Changes to a two-helix minibinder against TtuA

The binder covers a mostly helical surface of TtuA, an HTH-type transcriptional regulator from Agrobacterium tumefaciens complex. The surface is a long nonpolar strip bordered by charged side chains.

Target sequence: MEMDAFTLDQFRIFIAVVEAGSFSAAARRLNRAKSAVTYAVQKLEDQVGTNLFDRSAYRPTLSEAGHILLPKAQRVLDDVARSAKLLGIEPGSFAILRPLDGHAP

Starting binder, 63 residues: MKLSKREKLEIKINKVLNKALKKAMKKQYKILVKQNGLKPEEVKDLTYQEFLDFVEKYLKEKQ

Structure prediction before any mutation:
């Protein structure tokens, strides 16, 4: 089992929490236990060295670090998906559904 | 040298992102090398954008 592939999964989970508006909603969308979602975000926060979410309110909101990370994490995932497409592998499992011509749907 | 807290935070975030990109690049690199006979040293120290540019250039020239 490769712990390094888990880092890109952490980015996907982080973005899912932002998009869904809560850890519980993200967990449902990802079909994952809420504890797995919170753990993945916590591991990412440990790597950054600060919280990405402010959890003091009813819904989590992005911290300053969260606001900085979000567009950068999206770009990283997009770049990885593009190179995986060029290599004929999906981004999540390293296989690409599209040919080399590069136009996304 | 005095970096602000925000500048230190951005540096840490960029390091996390670059580390993740390098790991993804290593996996994709193994596939590229295995299927196309590339030399391991050609991608060792590239940024991810440089790696992406290399892959695009290499695959188009090989056609």
């Amino acid at each position: 089992m490769e712990m390094d592939a888990f880092t890109l999964d952490q980015f996907r989970i982080f973005i899912a929490v932002v998009e869904a508006g809560s850890f519980s909603a993200a967990a449902r969308r990802l079909n994952r236990a809420k504890s797995a979602v919170t753990y993945a975000v916590q591991k990412l926060e440990d790597q950054v060295g600060t919280n990405l979410f402010d959890r003091s309110a009813y819904r989590p909101t992005l911290s300053e670090a969260g606001h900085i990370l979000l567009p950068k994490a999206q770009r990283v995932l997009d770049d990885v998906a593009r190179s995986a497409k060029l290599l004929g592998i999906e981004p999540g499992s390293f296989a690409i559904l599209r040919p080399l011509d590069g136009h996304a749907p | 040298m005095k970096l602000s807290k925000r500048e230190k935070l951005e540096i840490k975030i960029n390091k996390v992102l670059n580390k993740a990109l390098k790991k993804a690049m290593k996996k994709q690199y193994k596939i590229l090398v295995k299927q196309n006979g590339l030399k391991p040293e050609e991608v060792k120290d590239l940024t991810y954008q440089e790696f992406l540019d290399f892959v695009e250039k290499y695959l188009k020239e090989k056609q």

The binder's first helix runs from the target's A65 and I68, past F11 and V76, to L87. Its second helix meets the target between D79 and L87. All structures and shifts in binding here are computed, with no confirmation by measurement. Every change is in the binder, and each variant is compared with the baseline, the best design so far.

For the K23I variant, the predicted binding affinity holds steady. K23, in the first helix, forms a salt bridge with the target's D4. Isoleucine still rests against D4 but cannot pair with its charge, which suggests the bridge contributes little. The baseline keeps lysine.

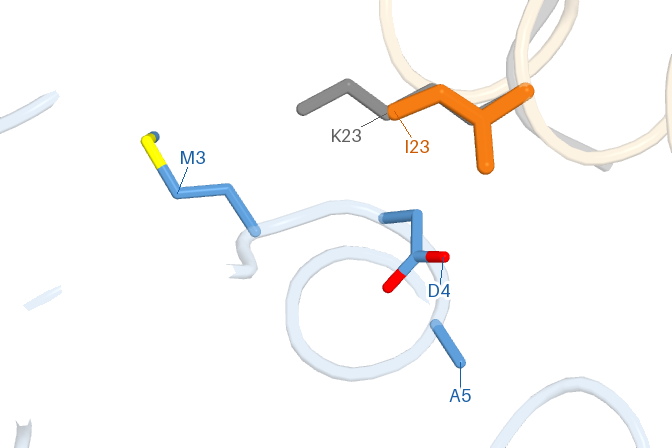
K23I beside the target's M3, D4 and A5, with the old side chain gray, the new one orange and target residues blue. These views use one predicted model apiece and draw its polar contacts as dashes; only those that persist from model to model count as bonds in the text.

For this binder, I13D is predicted to hinder binding severely. I13 sits in the first helix against the target's V48, A65, I68 and L69. With aspartate there is no reliable bound structure, probably because burying a carboxylate among nonpolar groups strips it of water without offering a partner. The change is dropped.

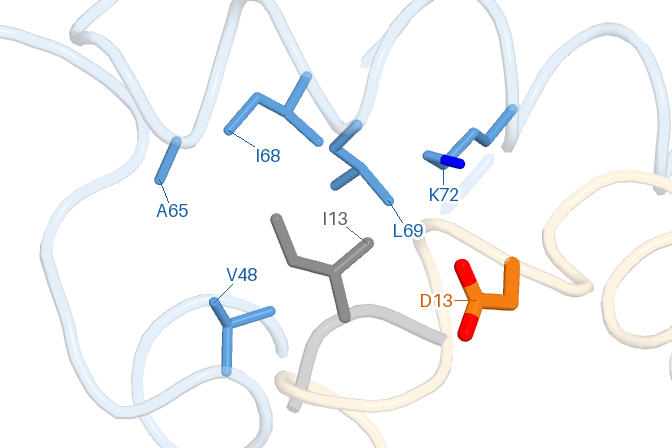
I13D laid onto the earlier design's pose, near the target's V48, A65, I68 and L69.

Were the binder to take on L9R+A20G, the expected result would be a loss of binding. In the first helix, L9 covers the target's A65 and I68, while A20 meets T7 and F11. The variant cannot be placed with confidence. Arginine brings charge to a nonpolar patch, and glycine removes a methyl group and tends to loosen helices, so either could be responsible. Neither is kept.

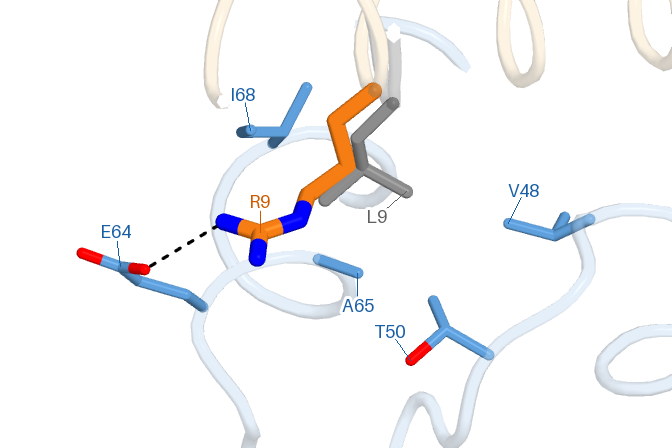
L9R near the target's E64, A65 and I68.

For Q49E+L59A, modelled binding to the target is steady. Both positions lie in the second helix. Q49 has no consistent partner, and glutamate only grazes the target's R75. Alanine gives up L59's contact with the target's L86, and the binder's Y48 loses its hydrogen bond to S83. These contacts look dispensable, unless the changes offset each other. The baseline stands.

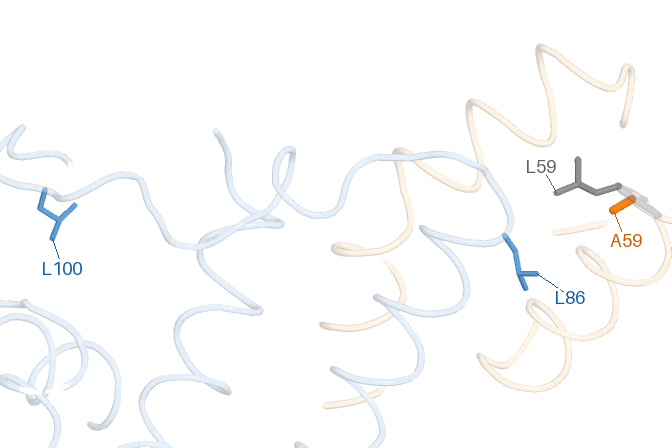
L59A with the target's L86 and L100.

All told, the L17H+V55M variant is predicted to bind the target far more weakly. L17, midway along the first helix, nestles among the target's F11, L69, K72 and V76. V55, in the second, touches L86 and L87. No dependable complex emerges. Polar histidine may suit its greasy surroundings poorly, or the longer methionine may crowd the leucines. Both are discarded.

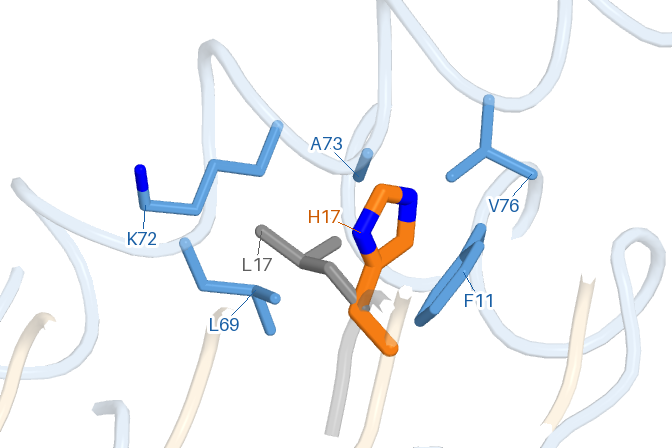
L17H among the target's F11, L69, K72 and V76.

For the I13V variant, the computed affinity is about the same. The shorter valine keeps the target's I68 and L69 but no longer reaches V48 or A65. Elsewhere, the binder's R6 loses a salt bridge to E64 and its K27 gains one to D4. A smaller side chain seems acceptable if it stays nonpolar. Isoleucine remains.

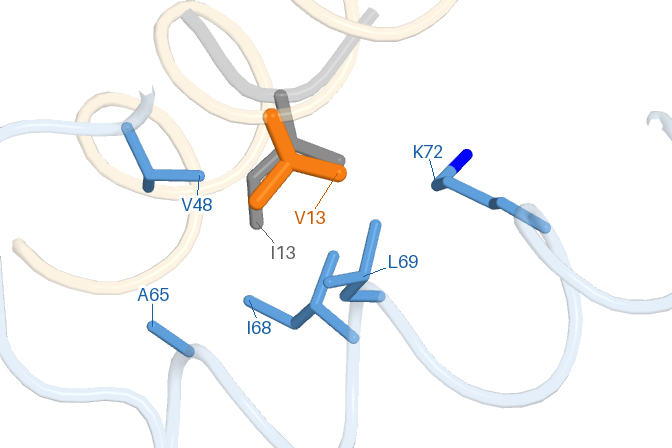
I13V near the target's V48, A65, I68 and L69.

For this binder, L17I is predicted to be binding-neutral. Isoleucine meets the same target residues as leucine, F11, L69, K72 and V76, as suits a side chain of equal size and similar chemistry. The binder's Y48 loses its hydrogen bonds to the target's D79 backbone and S83 at no evident net cost. Leucine remains.

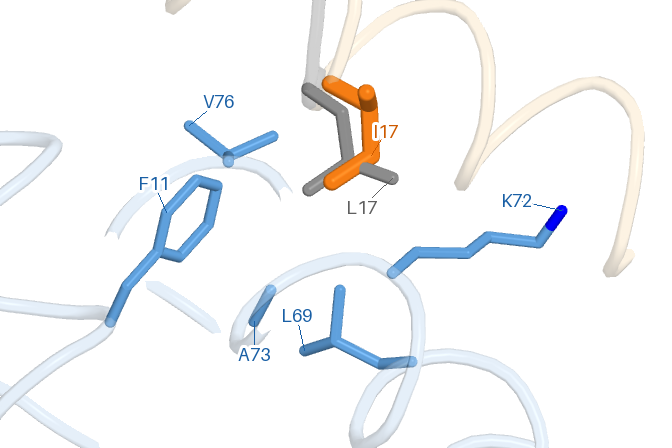
L17I among the target's F11, L69, K72 and V76.

Were the binder to take on I13F, the expected result would be no real change in binding. The ring lies on the target's V48, A65, I68 and L69, as isoleucine does, while the binder's E10 shifts from I68 to K72. With valine also tolerated and aspartate not, nonpolar character appears to matter more here than size. The baseline is unchanged.

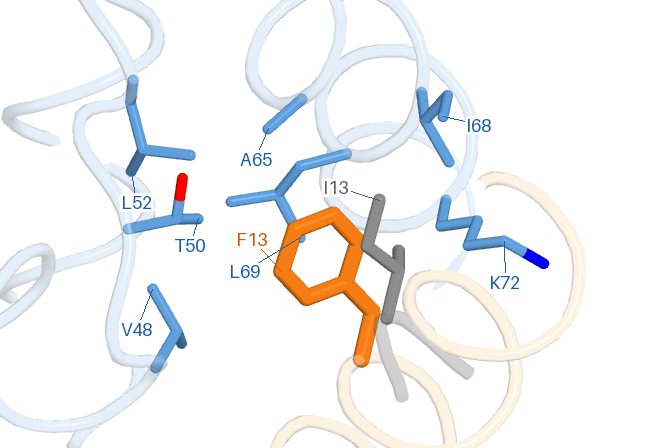
F13 of the I13F variant near the target's V48, A65, I68 and L69.

For Q28R+L32I, predicted binding to the target is higher. Both sit late in the first helix. Arginine preserves glutamine's hydrogen bonds to the target's V80 backbone and S83, stays against L87, and extends to L97. L32 touches only the target's L87, whereas isoleucine also meets S83 and L86. The binder's E10 gains a salt bridge to K72, and its M25 settles on S83. Broader coverage may explain the gain, though neither change can be credited alone. This variant becomes the baseline.

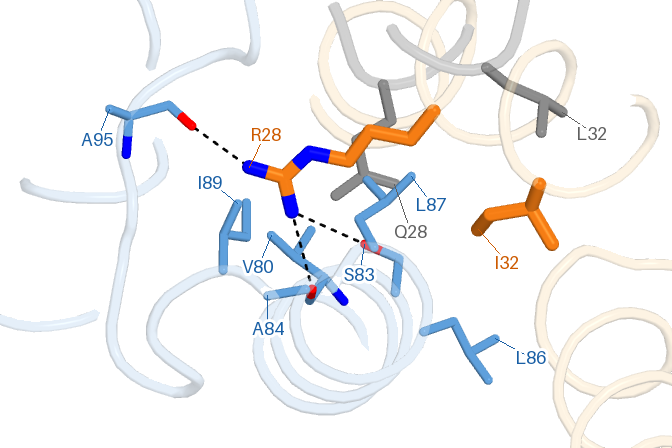
Q28R+L32I near the target's V80, S83, L86 and L87.

All told, the E10S+E56D variant is expected to bind the target more weakly. E10, in the first helix, lies along the target's I68 and pairs with K72. Small, neutral serine hardly reaches either. In the second helix, aspartate retains the salt bridge that E56 now makes with the target's R82. The lost contacts point toward E10S, although aspartate also favors helices less than glutamate does. Neither is kept.

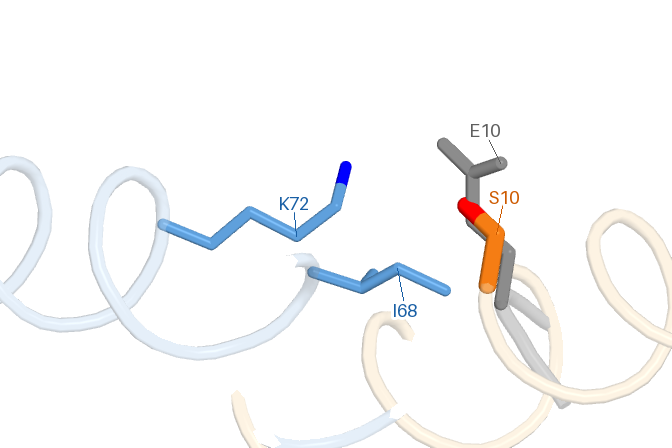
E10S beside the target's I68 and K72.

For the M25H+Q49R variant, the predicted binding affinity declines. Histidine loses the first-helix contact between M25 and the target's S83. Q49 now rests on the target's R75, and arginine adds salt bridges to D78 and D79 while approaching the like charges of R75 and R82. Either lost packing or repulsion could outweigh the new bridges. The pair is dropped.

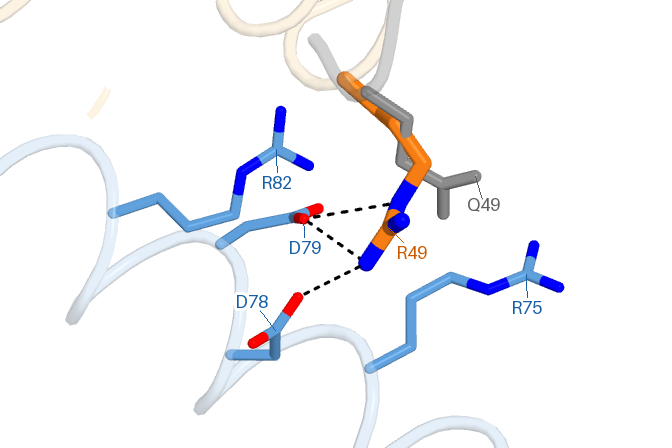
Q49R among the target's R75, D78, D79 and R82.

For this binder, L9Q+A24Q is predicted to hinder binding greatly. L9 lies against the target's E64, A65 and I68, which glutamine merely brushes. A24, further along the helix, only skims the target's L8 and V80, and glutamine presses onto L8. Both changes put polar amides beside nonpolar surface. L9 has now been replaced in two weaker variants, but never alone, so its importance is an inference. The baseline stands.

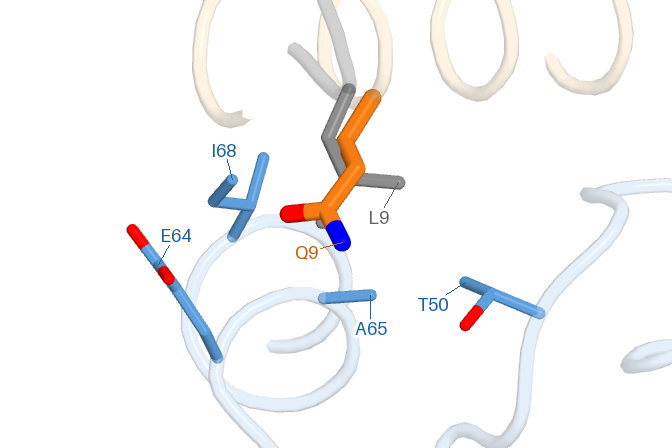
L9Q near the target's T50, E64, A65 and I68.

Were the binder to take on L52I, the computed result would be a large loss of binding. L52 reaches from the second helix to the target's D79, R82 and S83. Isoleucine scarcely touches S83 and misses the rest, and the binder's R28 loses its hold on the V80 backbone and L87. Branching closer to the backbone probably gives the wrong shape and disturbs neighboring contacts. Leucine stays.

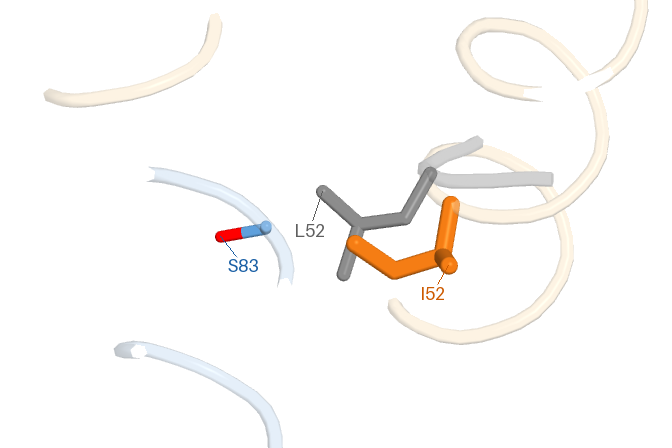
L52I beside the target's S83, with the old binder laid onto the new pose.

For K12R+E56V, modelled binding to the target is much lower. Arginine keeps the first-helix contact of K12 with the target's V48 and adds a hydrogen bond to its backbone. Valine forfeits E56's salt bridge with the target's R82 and only grazes L86. The binder's R28 also loses its hydrogen bonds to V80 and S83. E56V seems the likelier cause, but it is not isolated. Both are discarded.

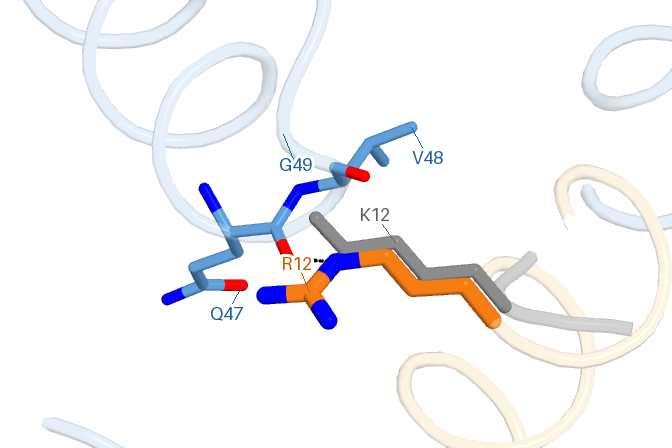
K12R near the target's Q47, V48 and G49.

All told, the L17D variant is predicted to bind the target far more weakly. Leucine sits among the target's F11, L69, K72, A73 and V76, and with aspartate no trustworthy bound arrangement is found. The nearby positive K72 apparently cannot compensate for placing a short, charged side chain in this mostly nonpolar site. The change is dropped.

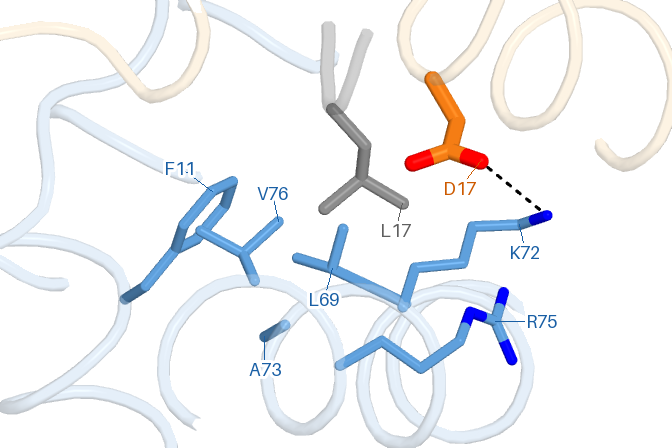
L17D among the target's F11, L69, K72, A73 and V76.

For the I31L variant, the predicted binding affinity improves. Both side chains touch the target's L87 from late in the first helix, and the only added contact is between the binder's R28 and the target's S83. The contacts explain little, though leucine's greater preference for helices may help. I31L joins the baseline.

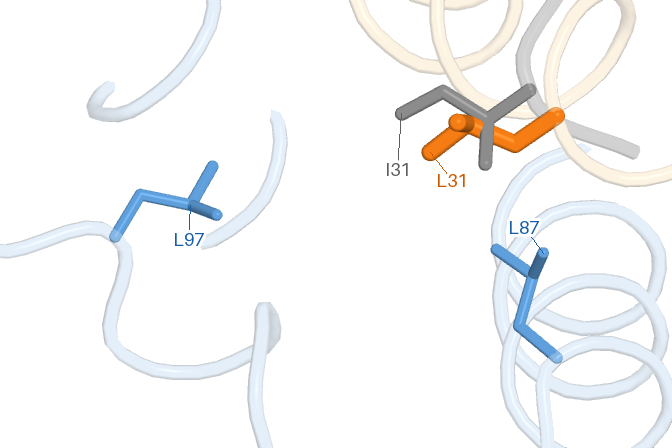
I31L near the target's L87 and L97.

For this binder, L17Y is expected to be binding-neutral. Tyrosine keeps the target's K72 and V76 but gives up F11, L69 and A73. The binder's E10 loses its salt bridge to K72, while its I13 gains contact with K72 and its L21 with D79. The ring may supply enough nonpolar surface, with neighbors making up the difference. Leucine is retained.

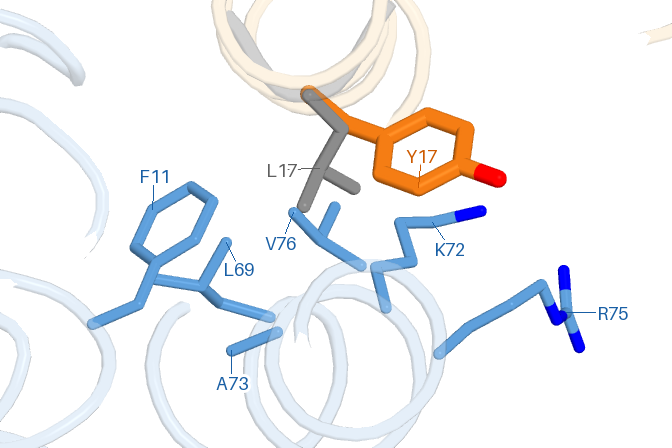
L17Y near the target's F11, L69, K72 and V76.

Were the binder to take on K12M, the predicted result would be essentially no change in binding. Methionine lies on the target's V48 just as lysine does. This suggests that the contact relies on lysine's hydrocarbon stem and has little need of its charge. The baseline keeps K12.

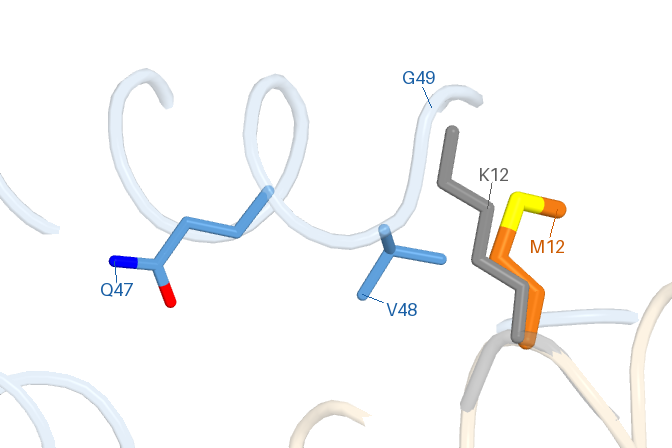
K12M near the target's Q47, V48 and G49.

For Q49R, computed binding to the target is higher. Glutamine simply rests on the target's R75. Arginine hydrogen-bonds to the R75 backbone and forms salt bridges with D78 and D79, which apparently outweigh the nearby positive R82. The binder's R28 also gains a hydrogen bond to the S93 backbone. This implicates M25H in the earlier decline of M25H+Q49R, although that variant lacked I31L. Q49R is carried forward.

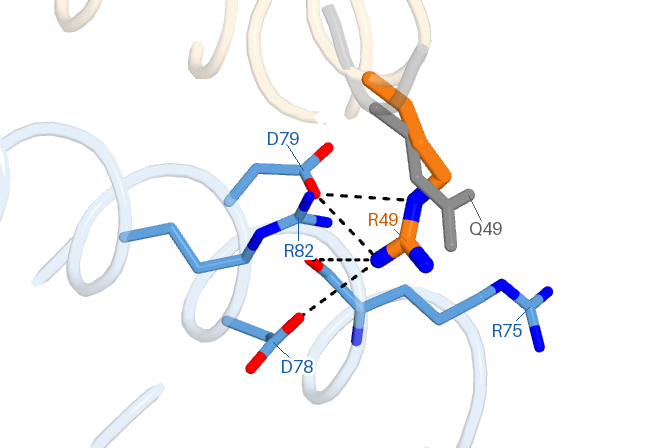
Q49R beside the target's R75, D78, D79 and R82.

The best design overall carries Q28R+I31L+L32I+Q49R. It is predicted to bind far better than the starting design, with a confidently modelled interface.

Final sequence: MKLSKREKLEIKINKVLNKALKKAMKKRYKLIVKQNGLKPEEVKDLTYREFLDFVEKYLKEKQ

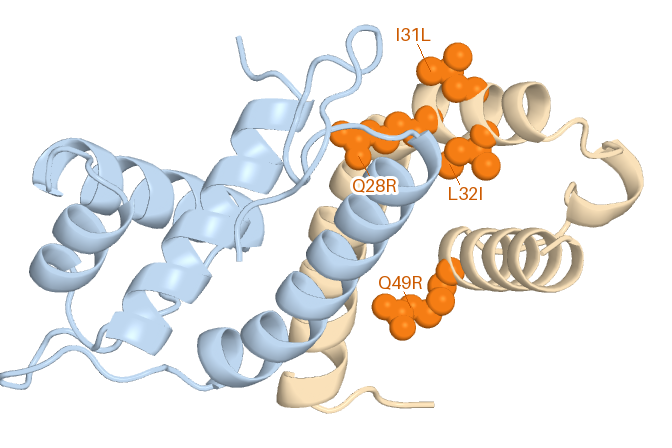
The whole final complex, with the target pale blue, the binder pale orange and side chains that differ from the start as orange spheres.

The predictions favor a nonpolar face on the binder's first helix, with positions 13 and 17 covering the target's F11, V48, A65, I68, L69 and V76. Position 13 accepts isoleucine, valine or phenylalanine, and position 17 accepts leucine, isoleucine or tyrosine. Around the target's S83, L86 and L87, shape appears to count: the binder does best with leucine at 31 and 52, and with R28 and I32 together. Along the charged border, the predictions favor binder R49 facing D78 and D79 and, less certainly, E10 facing K72 and E56 facing R82. Binder positions 12 and 23 can do without their charges.

The clearest changes to avoid are aspartate at 13 or 17 and isoleucine at 52. Paired changes also caution against polar residues at 9 or 24, glycine at 20, histidine at 17 or 25, and methionine at 55, though none of these is tested alone.